# Fitting a helical minibinder to a methyl-accepting chemotaxis protein

A phenylalanine marks one end of this site on a Pseudomonadaceae methyl-accepting chemotaxis protein, and both helices of a 71-residue minibinder gather around its ring. From there, the binder runs along a helical surface of aliphatic side chains, serines and scattered charges. All structures and binding effects here are computed, with no experimental measurements behind them.

Target sequence: MSVGIASIASHAENLRSSADASMRGAENGRSALARLLDEICRVRDAFAAITLSVGDFVSSTTAITDSINRVKELSAQTNLLALNAAIEAARAGESGRGFSVVADEVRILAQRSAVAANSINELTDELESQSGSVTRVLDEGAAALDSSQVLLQELENVLLEAAGLVGASSTGVSEIASAVQIQNEGGKNISLDIERIAKMAEEGDLISHQVTSAVASLRELAGELELSVSHFRT

Starting binder: SRRRRFRRWRRLWRRVKELEEEFFDAVDEVLSSDDDDPEGAAERARAAVELQIEFLEANIELLRAQREILS

Co-folded model of the target and the binder:
Amino acid sequence: MSVGIASIASHAENLRSSADASMRGAENGRSALARLLDEICRVRDAFAAITLSVGDFVSSTTAITDSINRVKELSAQTNLLALNAAIEAARAGESGRGFSVVADEVRILAQRSAVAANSINELTDELESQSGSVTRVLDEGAAALDSSQVLLQELENVLLEAAGLVGASSTGVSEIASAVQIQNEGGKNISLDIERIAKMAEEGDLISHQVTSAVASLRELAGELELSVSHFRT
Amino acid sequence: SRRRRFRRWRRLWRRVKELEEEFFDAVDEVLSSDDDDPEGAAERARAAVELQIEFLEANIELLRAQREILS
Repeated sequence: MSVGIASIASHAENLRSSADASMRGAENGRSALARLLDEICRVRDAFAAITLSVGDFVSSTTAITDSINRVKELSAQTNLLALNAAIEAARAGESGRGFSVVADEVRILAQRSAVAANSINELTDELESQSGSVTRVLDEGAAALDSSQVLLQELENVLLEAAGLVGASSTGVSEIASAVQIQNEGGKNISLDIERIAKMAEEGDLISHQVTSAVASLRELAGELELSVSHFRT
Repeated sequence: SRRRRFRRWRRLWRRVKELEEEFFDAVDEVLSSDDDDPEGAAERARAAVELQIEFLEANIELLRAQREILS
């Protein structure tokens, strides 16, 4: 009886220790979730900053494209004017020679400008494509962050539920401890009852000896009476 | 370093806008000048084209910086 009660008390204490460890684990998990939510906010802020930067780049690329198209028109006009000037300088002979050198230099510079403008158009086309790709990646990343935040909220609910179950277990352990205490008191009462029964058995044994003695006395008296009666037959 | 590259991009953008203004001012001067001095007109045209090249080279530098940030 008392070995079984001690075993139950030992198991209850082990369960209490496990419940305490489980509660600390749940608290640690919730702390980790809070840090993860903070990290998601930081990443979201970074995405917002990149989005603004891409917007600036798109605006500047558009402005550059407009200016470069105008530059291409001016370069074509400048090239033709310089060519015409070089022809007229050649026709003037020696008196146009200095003017011809400057006109040729202007024409060469206009051609360099056209080449540079074409290079700029190639870069702006490439950058418009890259900006679109970056925007799509940012949108996909934002959706993934939204999904992650939903999952973390669900995980927080799971941890709250686990903490509630641990709390219910702790209550059950306390009820077991109370039941053990009641059983100890009941065991004491049973021991007292056994002692009373043993005392009653001792009293019964004593009464049994008294009855045996009384029977022996009655036998003796009966014998004395029988002797007296036989004397009269007389 | 991405922050440092973006600061460089902003400086290049400001330079492009400054050169744009200088270039278009030079073009306006060429277009509004009298034709009484052909050698003066030629020198103003040369100056405008040199500014045009500076403007275009600044744009190339800016776009390359932009591409580097995006890559």

That phenylalanine is target F57. Each trial modifies the current lead, meaning the best design so far.

## The middle of the second helix

Trial 1 is L56H, replacing a leucine that lies against target V71, S113, A116 and I120. Introduced into the starting binder, it produces no net change in predicted binding. Histidine gives up V71 but hydrogen-bonds to target S113, possibly an even trade. Leucine stays.

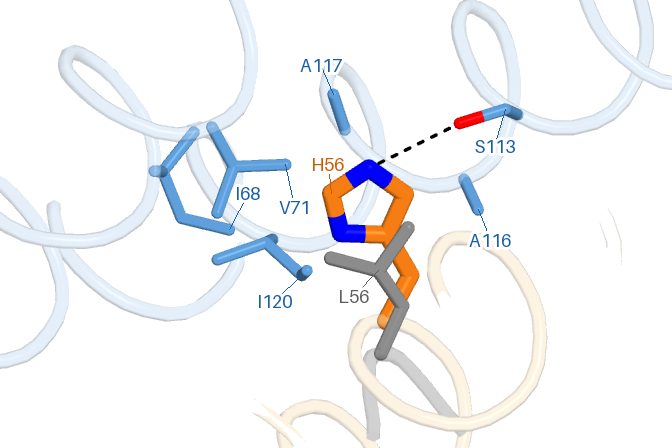
L56H among target V71, S113, A116 and I120, with the old side chain gray, the new one orange and target residues blue. In every panel, a dashed line is a polar contact in that particular model; the discussion ignores those that don't recur across predictions.

Trial 2, I53V, shortens a side chain resting on target L109. When it is introduced, predicted binding improves. Valine keeps L109 and adds target R112, while farther along, binder P38 meets target E88 and A89 and binder A42 meets target A85. Losing a methyl group may let the helix settle more closely. This becomes the current lead.

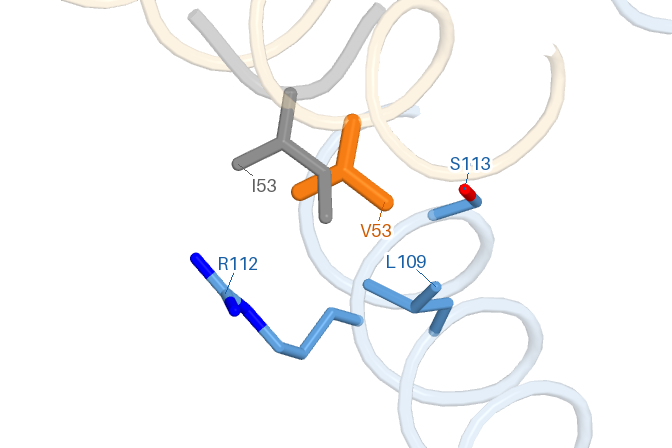
I53V beside target L109, R112 and S113.

Trial 3 makes V49A one turn away, where valine touches target T78 and L109. With this mutation, binding is expected to improve. Alanine retains only L109, so added contacts do not explain the gain. It may fit a tight space better, and it generally favors helices more than valine does. V49A is carried forward.

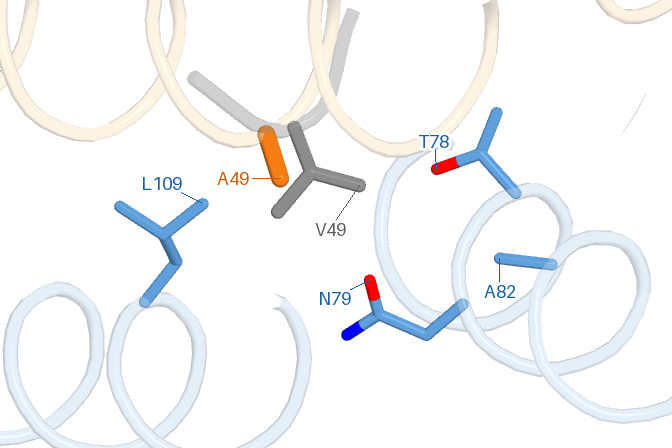
V49A with target T78, N79, A82 and L109.

Trial 4 is L56W, at a leucine now contacting target I68, S113, A116 and I120. Bearing this substitution, the binder is predicted to bind much less strongly. Tryptophan keeps those neighbors, reaches target K72 and hydrogen-bonds to S113, but binder Q52 loses its own bond to that serine and binder N59 leaves target I64. The indole is probably too bulky to fit without disturbing its surroundings.

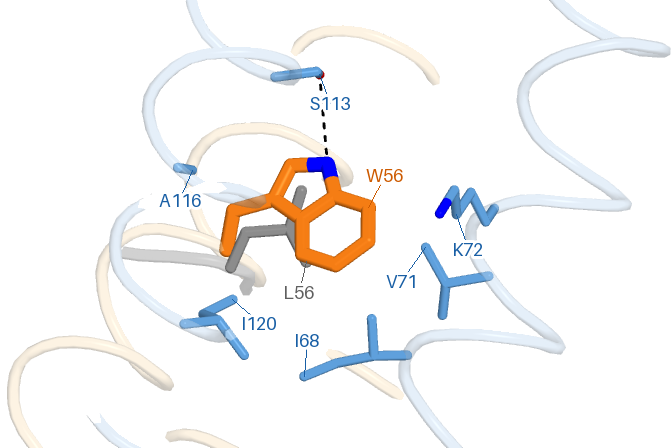
L56W amid target I68, V71, K72, S113, A116 and I120.

Trial 5, N59V, replaces an asparagine lying against target I64 and I120. It has essentially no effect on predicted binding. Valine touches the same isoleucines, while binder L62 takes over from binder L63 at target I64. The more hydrophobic side chain seems only to rearrange the packing, and it is not kept.

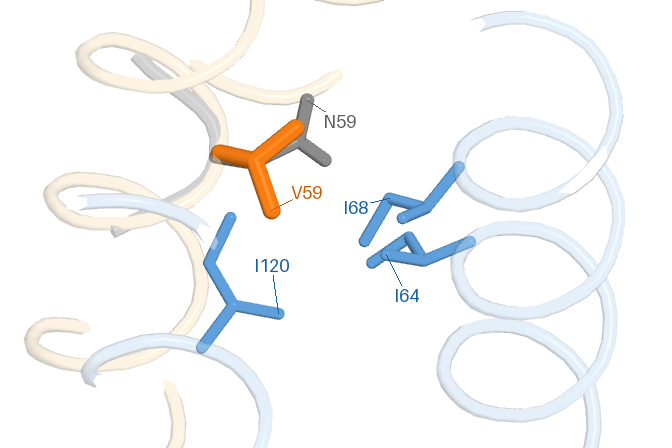
N59V near target I64, I68 and I120.

## The ends and flanks of the interface

Trial 6 puts A42F near the start of the second helix, where alanine only grazes target A82, A85, A86 and V102. In the current lead, it produces a large loss in predicted binding. The ring meets target F99 and V102, but binder E50 ends up near the like-charged target E105, and distant contacts with target S67 and S119 disappear. A rigid ring here may lever the helix out of position.

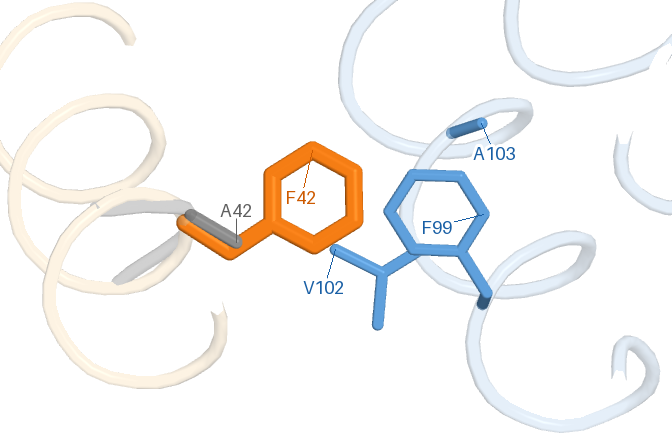
A42F by target F99, V102 and A103, with the old binder laid onto the new pose.

Trial 7 is F6M/E20K/E57K. Binder F6 contacts target S53 and F57, E20 hydrogen-bonds to target S67, and E57 forms a salt bridge with target R112. When these mutations go in together, predicted binding is greatly weakened. None of the new residues holds a steady contact, the binder shifts, and packing against target L74 and L109 is reduced. Losing several anchors at once could explain this, but no single mutation can be blamed.

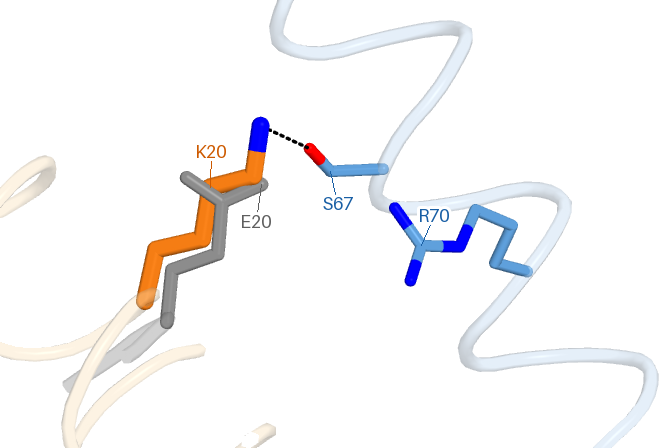
E20K with target S67 and R70.

Trial 8 is E20T/R46I/Q66A. Besides the E20 bond to target S67, it alters R46, which touches target V106 and pairs with target E105, and Q66, which hydrogen-bonds to target T61 and the F57 backbone. With these substitutions, binding is expected to weaken sharply. The binder can no longer be placed reliably, so its new contacts are unknown. The shorter replacements probably cannot maintain these polar links.

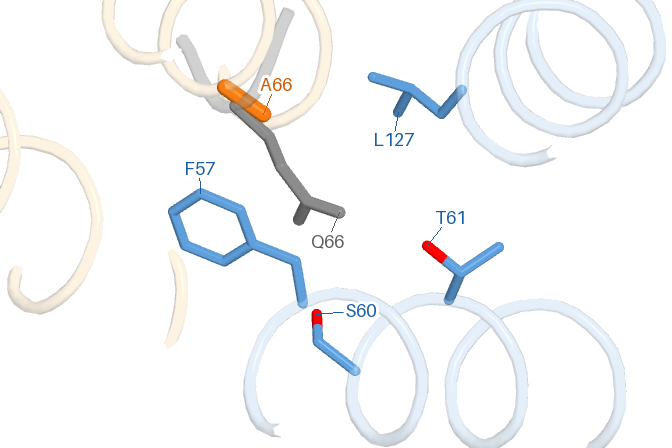
Q66A near target F57, S60, T61 and L127, with the variant laid onto the earlier design's pose.

Trial 9 is E20L/F24I/L63V. Binder E20 again starts out bonded to target S67, F24 covers target R70 and L74, and L63 nestles among target I64, I120, L123, T124 and L127. Bearing these substitutions, the binder is predicted to bind far less strongly, and its placement is again uncertain. Leucine cannot make the side-chain hydrogen bond, and the smaller, β-branched replacements may leave gaps, though these effects cannot be separated.

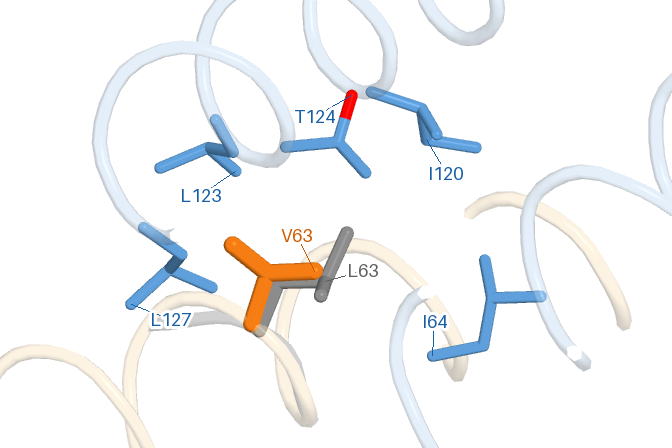
L63V among target I64, I120, L123, T124 and L127, with the variant laid onto the earlier design's pose.

## Around target V71 and A85

Trial 10 is F23Y/A41Q/Q52E. Binder F23 and Q52 both touch target V71, Q52 also hydrogen-bonds to target S113, and A41 just brushes target A85. Together, the mutations improve predicted binding. Y23 stays on V71, Q41 makes firmer contact with A85, and E52 hydrogen-bonds to both target S75 and S113, as the starting glutamine once did. A carboxylate suits a pair of serine hydroxyls, but the gain belongs to the set as a whole. All three enter the current lead.

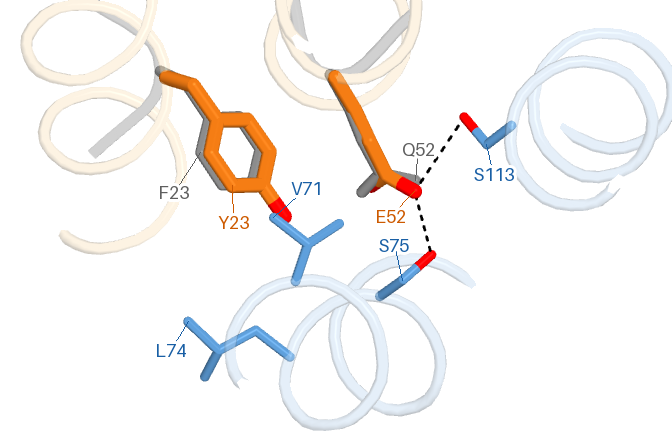
Q52E and F23Y with target V71, L74, S75 and S113.

## The F99 corner and the I64 patch

Trial 11 is A42L, at an alanine now touching target A85 and F99. Introduced into the current lead, it produces no net change in predicted binding. Leucine contacts target A82, A86, F99 and V102. It may adapt to this corner more easily than phenylalanine, although that was tried on an earlier lead. Alanine stays.

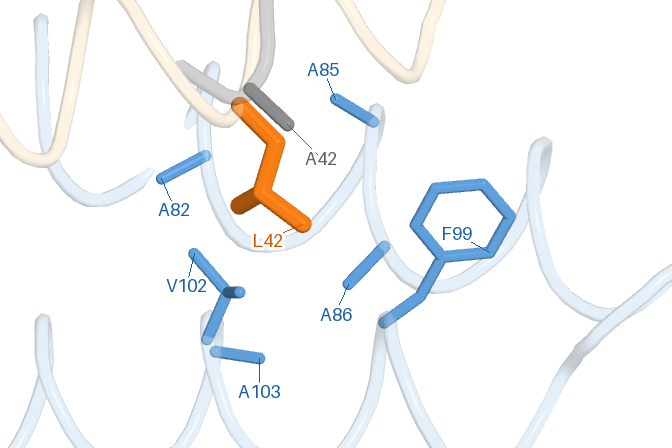
A42L among target A82, A85, A86, F99, V102 and A103.

Trial 12, E43R, reverses the charge of a residue with no lasting target contact. When it is introduced, predicted binding is essentially unchanged. Arginine finds no partner either, which probably explains the indifference, and it is not kept.

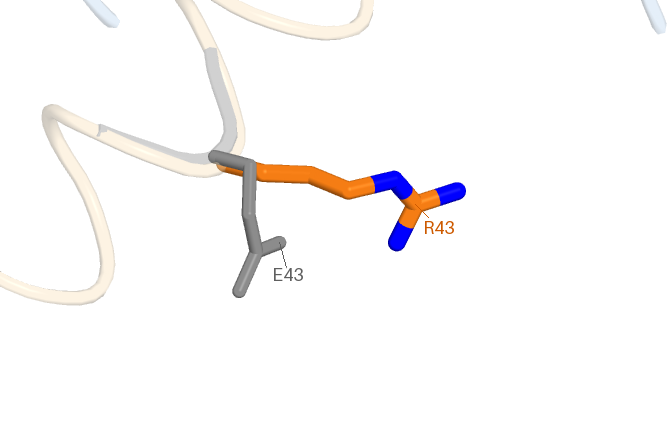
E43R, with no target residue close enough to be drawn.

Trial 13 tries N59V on the updated lead, where asparagine still touches target I64 and I120. Binding is expected to stay about the same. Valine keeps only I120, and binder W9 and W13 gain target S60 and I64 as binder F55 and L56 shed contacts. The packing again seems merely redistributed, so asparagine remains.

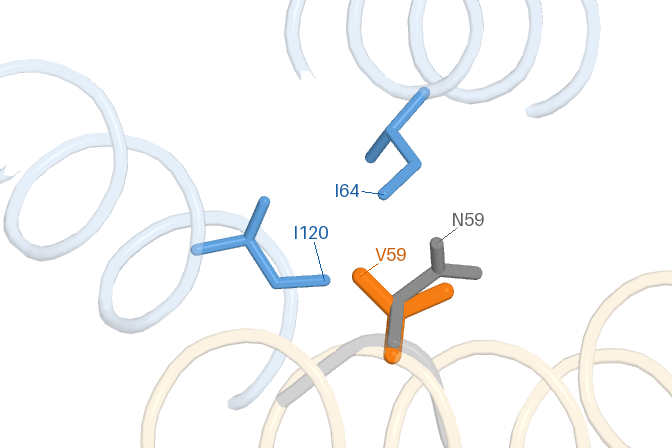
N59V beside target I64 and I120.

Trial 14 is F6L/E39G/A42L. Binder F6 rests on target S53 and F57, E39 on target F99, and A42 on target A85 and F99. Bearing these substitutions, the binder has about the same predicted strength. L6 and G39 only skim their old partners, while L42 fills the corner as before. Either these contacts matter little or the changes offset one another. The set is not adopted.

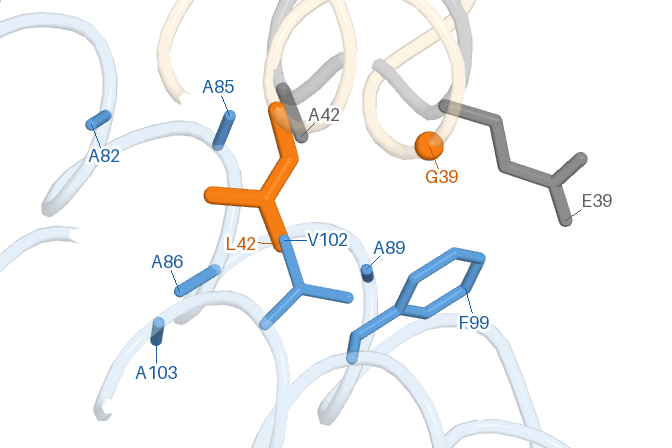
A42L and E39G with target A82, A85, A86, A89, F99, V102 and A103.

Trial 15 isolates E39G, removing the side chain that leans on target F99. It has no appreciable effect on predicted binding. Glycine makes only glancing contact with target A89, E94 and F99, suggesting that the glutamate contributes little. The current lead is unchanged.

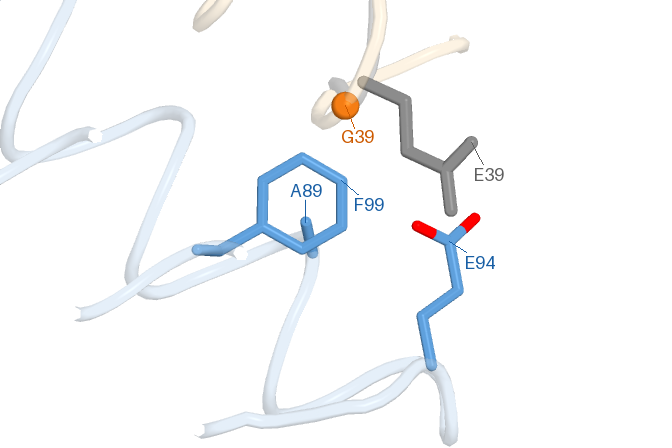
E39G near target A89, E94 and F99.

## Target Q77 and the central stretch

Trial 16 is L31Y, late in the first helix, where leucine lightly touches target L74, Q77, T78 and L81. It produces no net change in predicted binding. Tyrosine lies against L81 and hydrogen-bonds to Q77 and the T78 backbone, but binder V27 and V30 both lose T78. The new bonds may only repay the lost packing, and leucine stays.

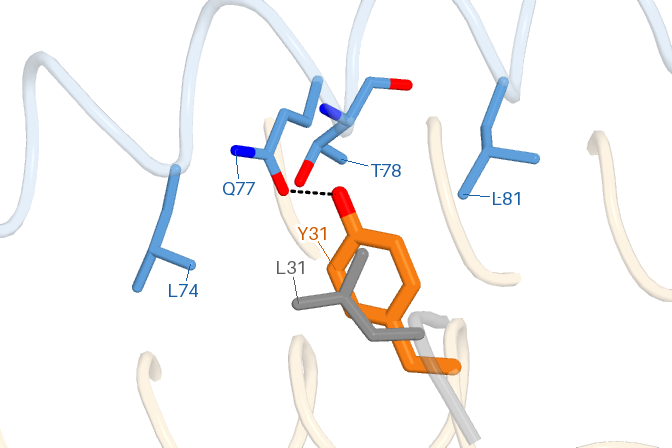
L31Y with target L74, Q77, T78 and L81.

Trial 17 is L31H/L56M/R64N. Binder L31 has the same light contacts, L56 sits among target I68, V71, S113, A116 and I120, and R64 touches target L123. When these are introduced, predicted binding is left essentially unchanged. H31 meets target Q77 and L81, M56 trades S113 for target A117, and N64 nearly lets go of L123. Flexible methionine plausibly fits where tryptophan crowds, though the other mutations could mask a cost. None is kept.

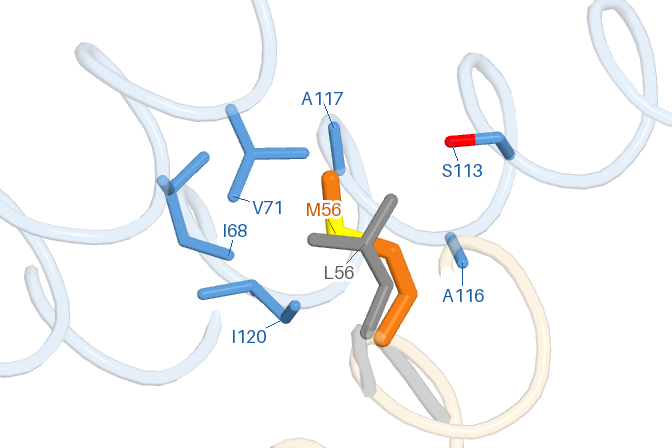
L56M among target I68, V71, S113, A116, A117 and I120.

Trial 18, E57R, replaces the glutamate paired with target R112. With it, binding is expected to stay about the same, even though a like charge now sits beside R112. The salt bridge may be worth little, as is common where water screens the charges. This also cautions against blaming E57K for trial 7. Glutamate stays.

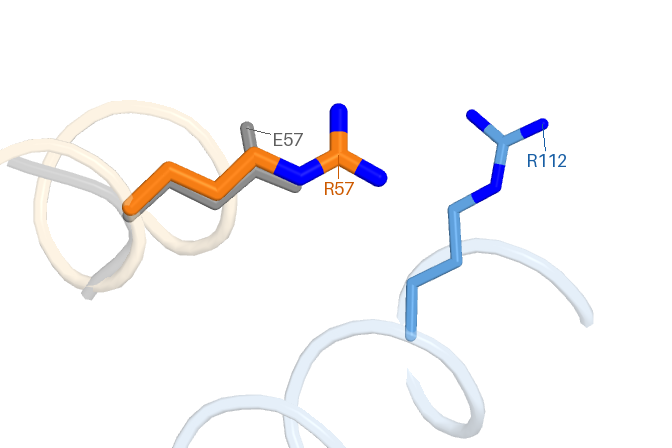
E57R beside target R112.

## What this target wants from a binder

The best design is the one from trial 10, carrying F23Y/A41Q/V49A/Q52E/I53V. Its interface is modelled with confidence, and it is predicted to bind far better than the starting binder.

Final binder: SRRRRFRRWRRLWRRVKELEEEYFDAVDEVLSSDDDDPEGQAERARAAAELEVEFLEANIELLRAQREILS

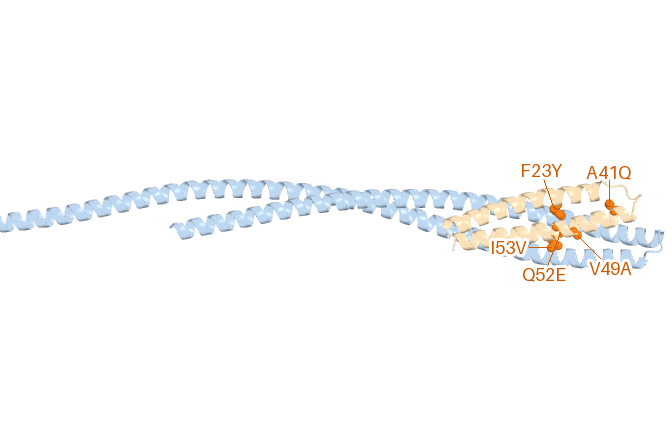
The final complex, with the target pale blue, the binder pale orange and side chains that differ from the start as orange spheres.

The predictions favor a closely fitting second helix, with small side chains facing target L109: alanine at binder position 49 and valine at 53. Binder L56, I60 and L63 form the hydrophobic center around target I120. Position 56 accepts medium-sized residues, and position 42 accepts alanine or leucine. Avoid tryptophan at 56 and phenylalanine at 42.

The favored design also keeps aromatic residues at binder positions 23 and 24 over target V71 and L74, and hydrophobic cover on target F57. Its polar links include binder E52 to target S75 and S113, E20 to target S67, R46 to target E105, and Q66 to target S60, T61 and the F57 backbone. These positions were changed only in combinations, so their individual worth is uncertain, but removing several anchors together is predicted to be very costly.

Binder positions 31, 39, 43, 57 and 59 tolerate the single substitutions tried without a predicted gain. On this surface, the predictions reward fit more consistently than extra bulk or an extra hydrogen bond.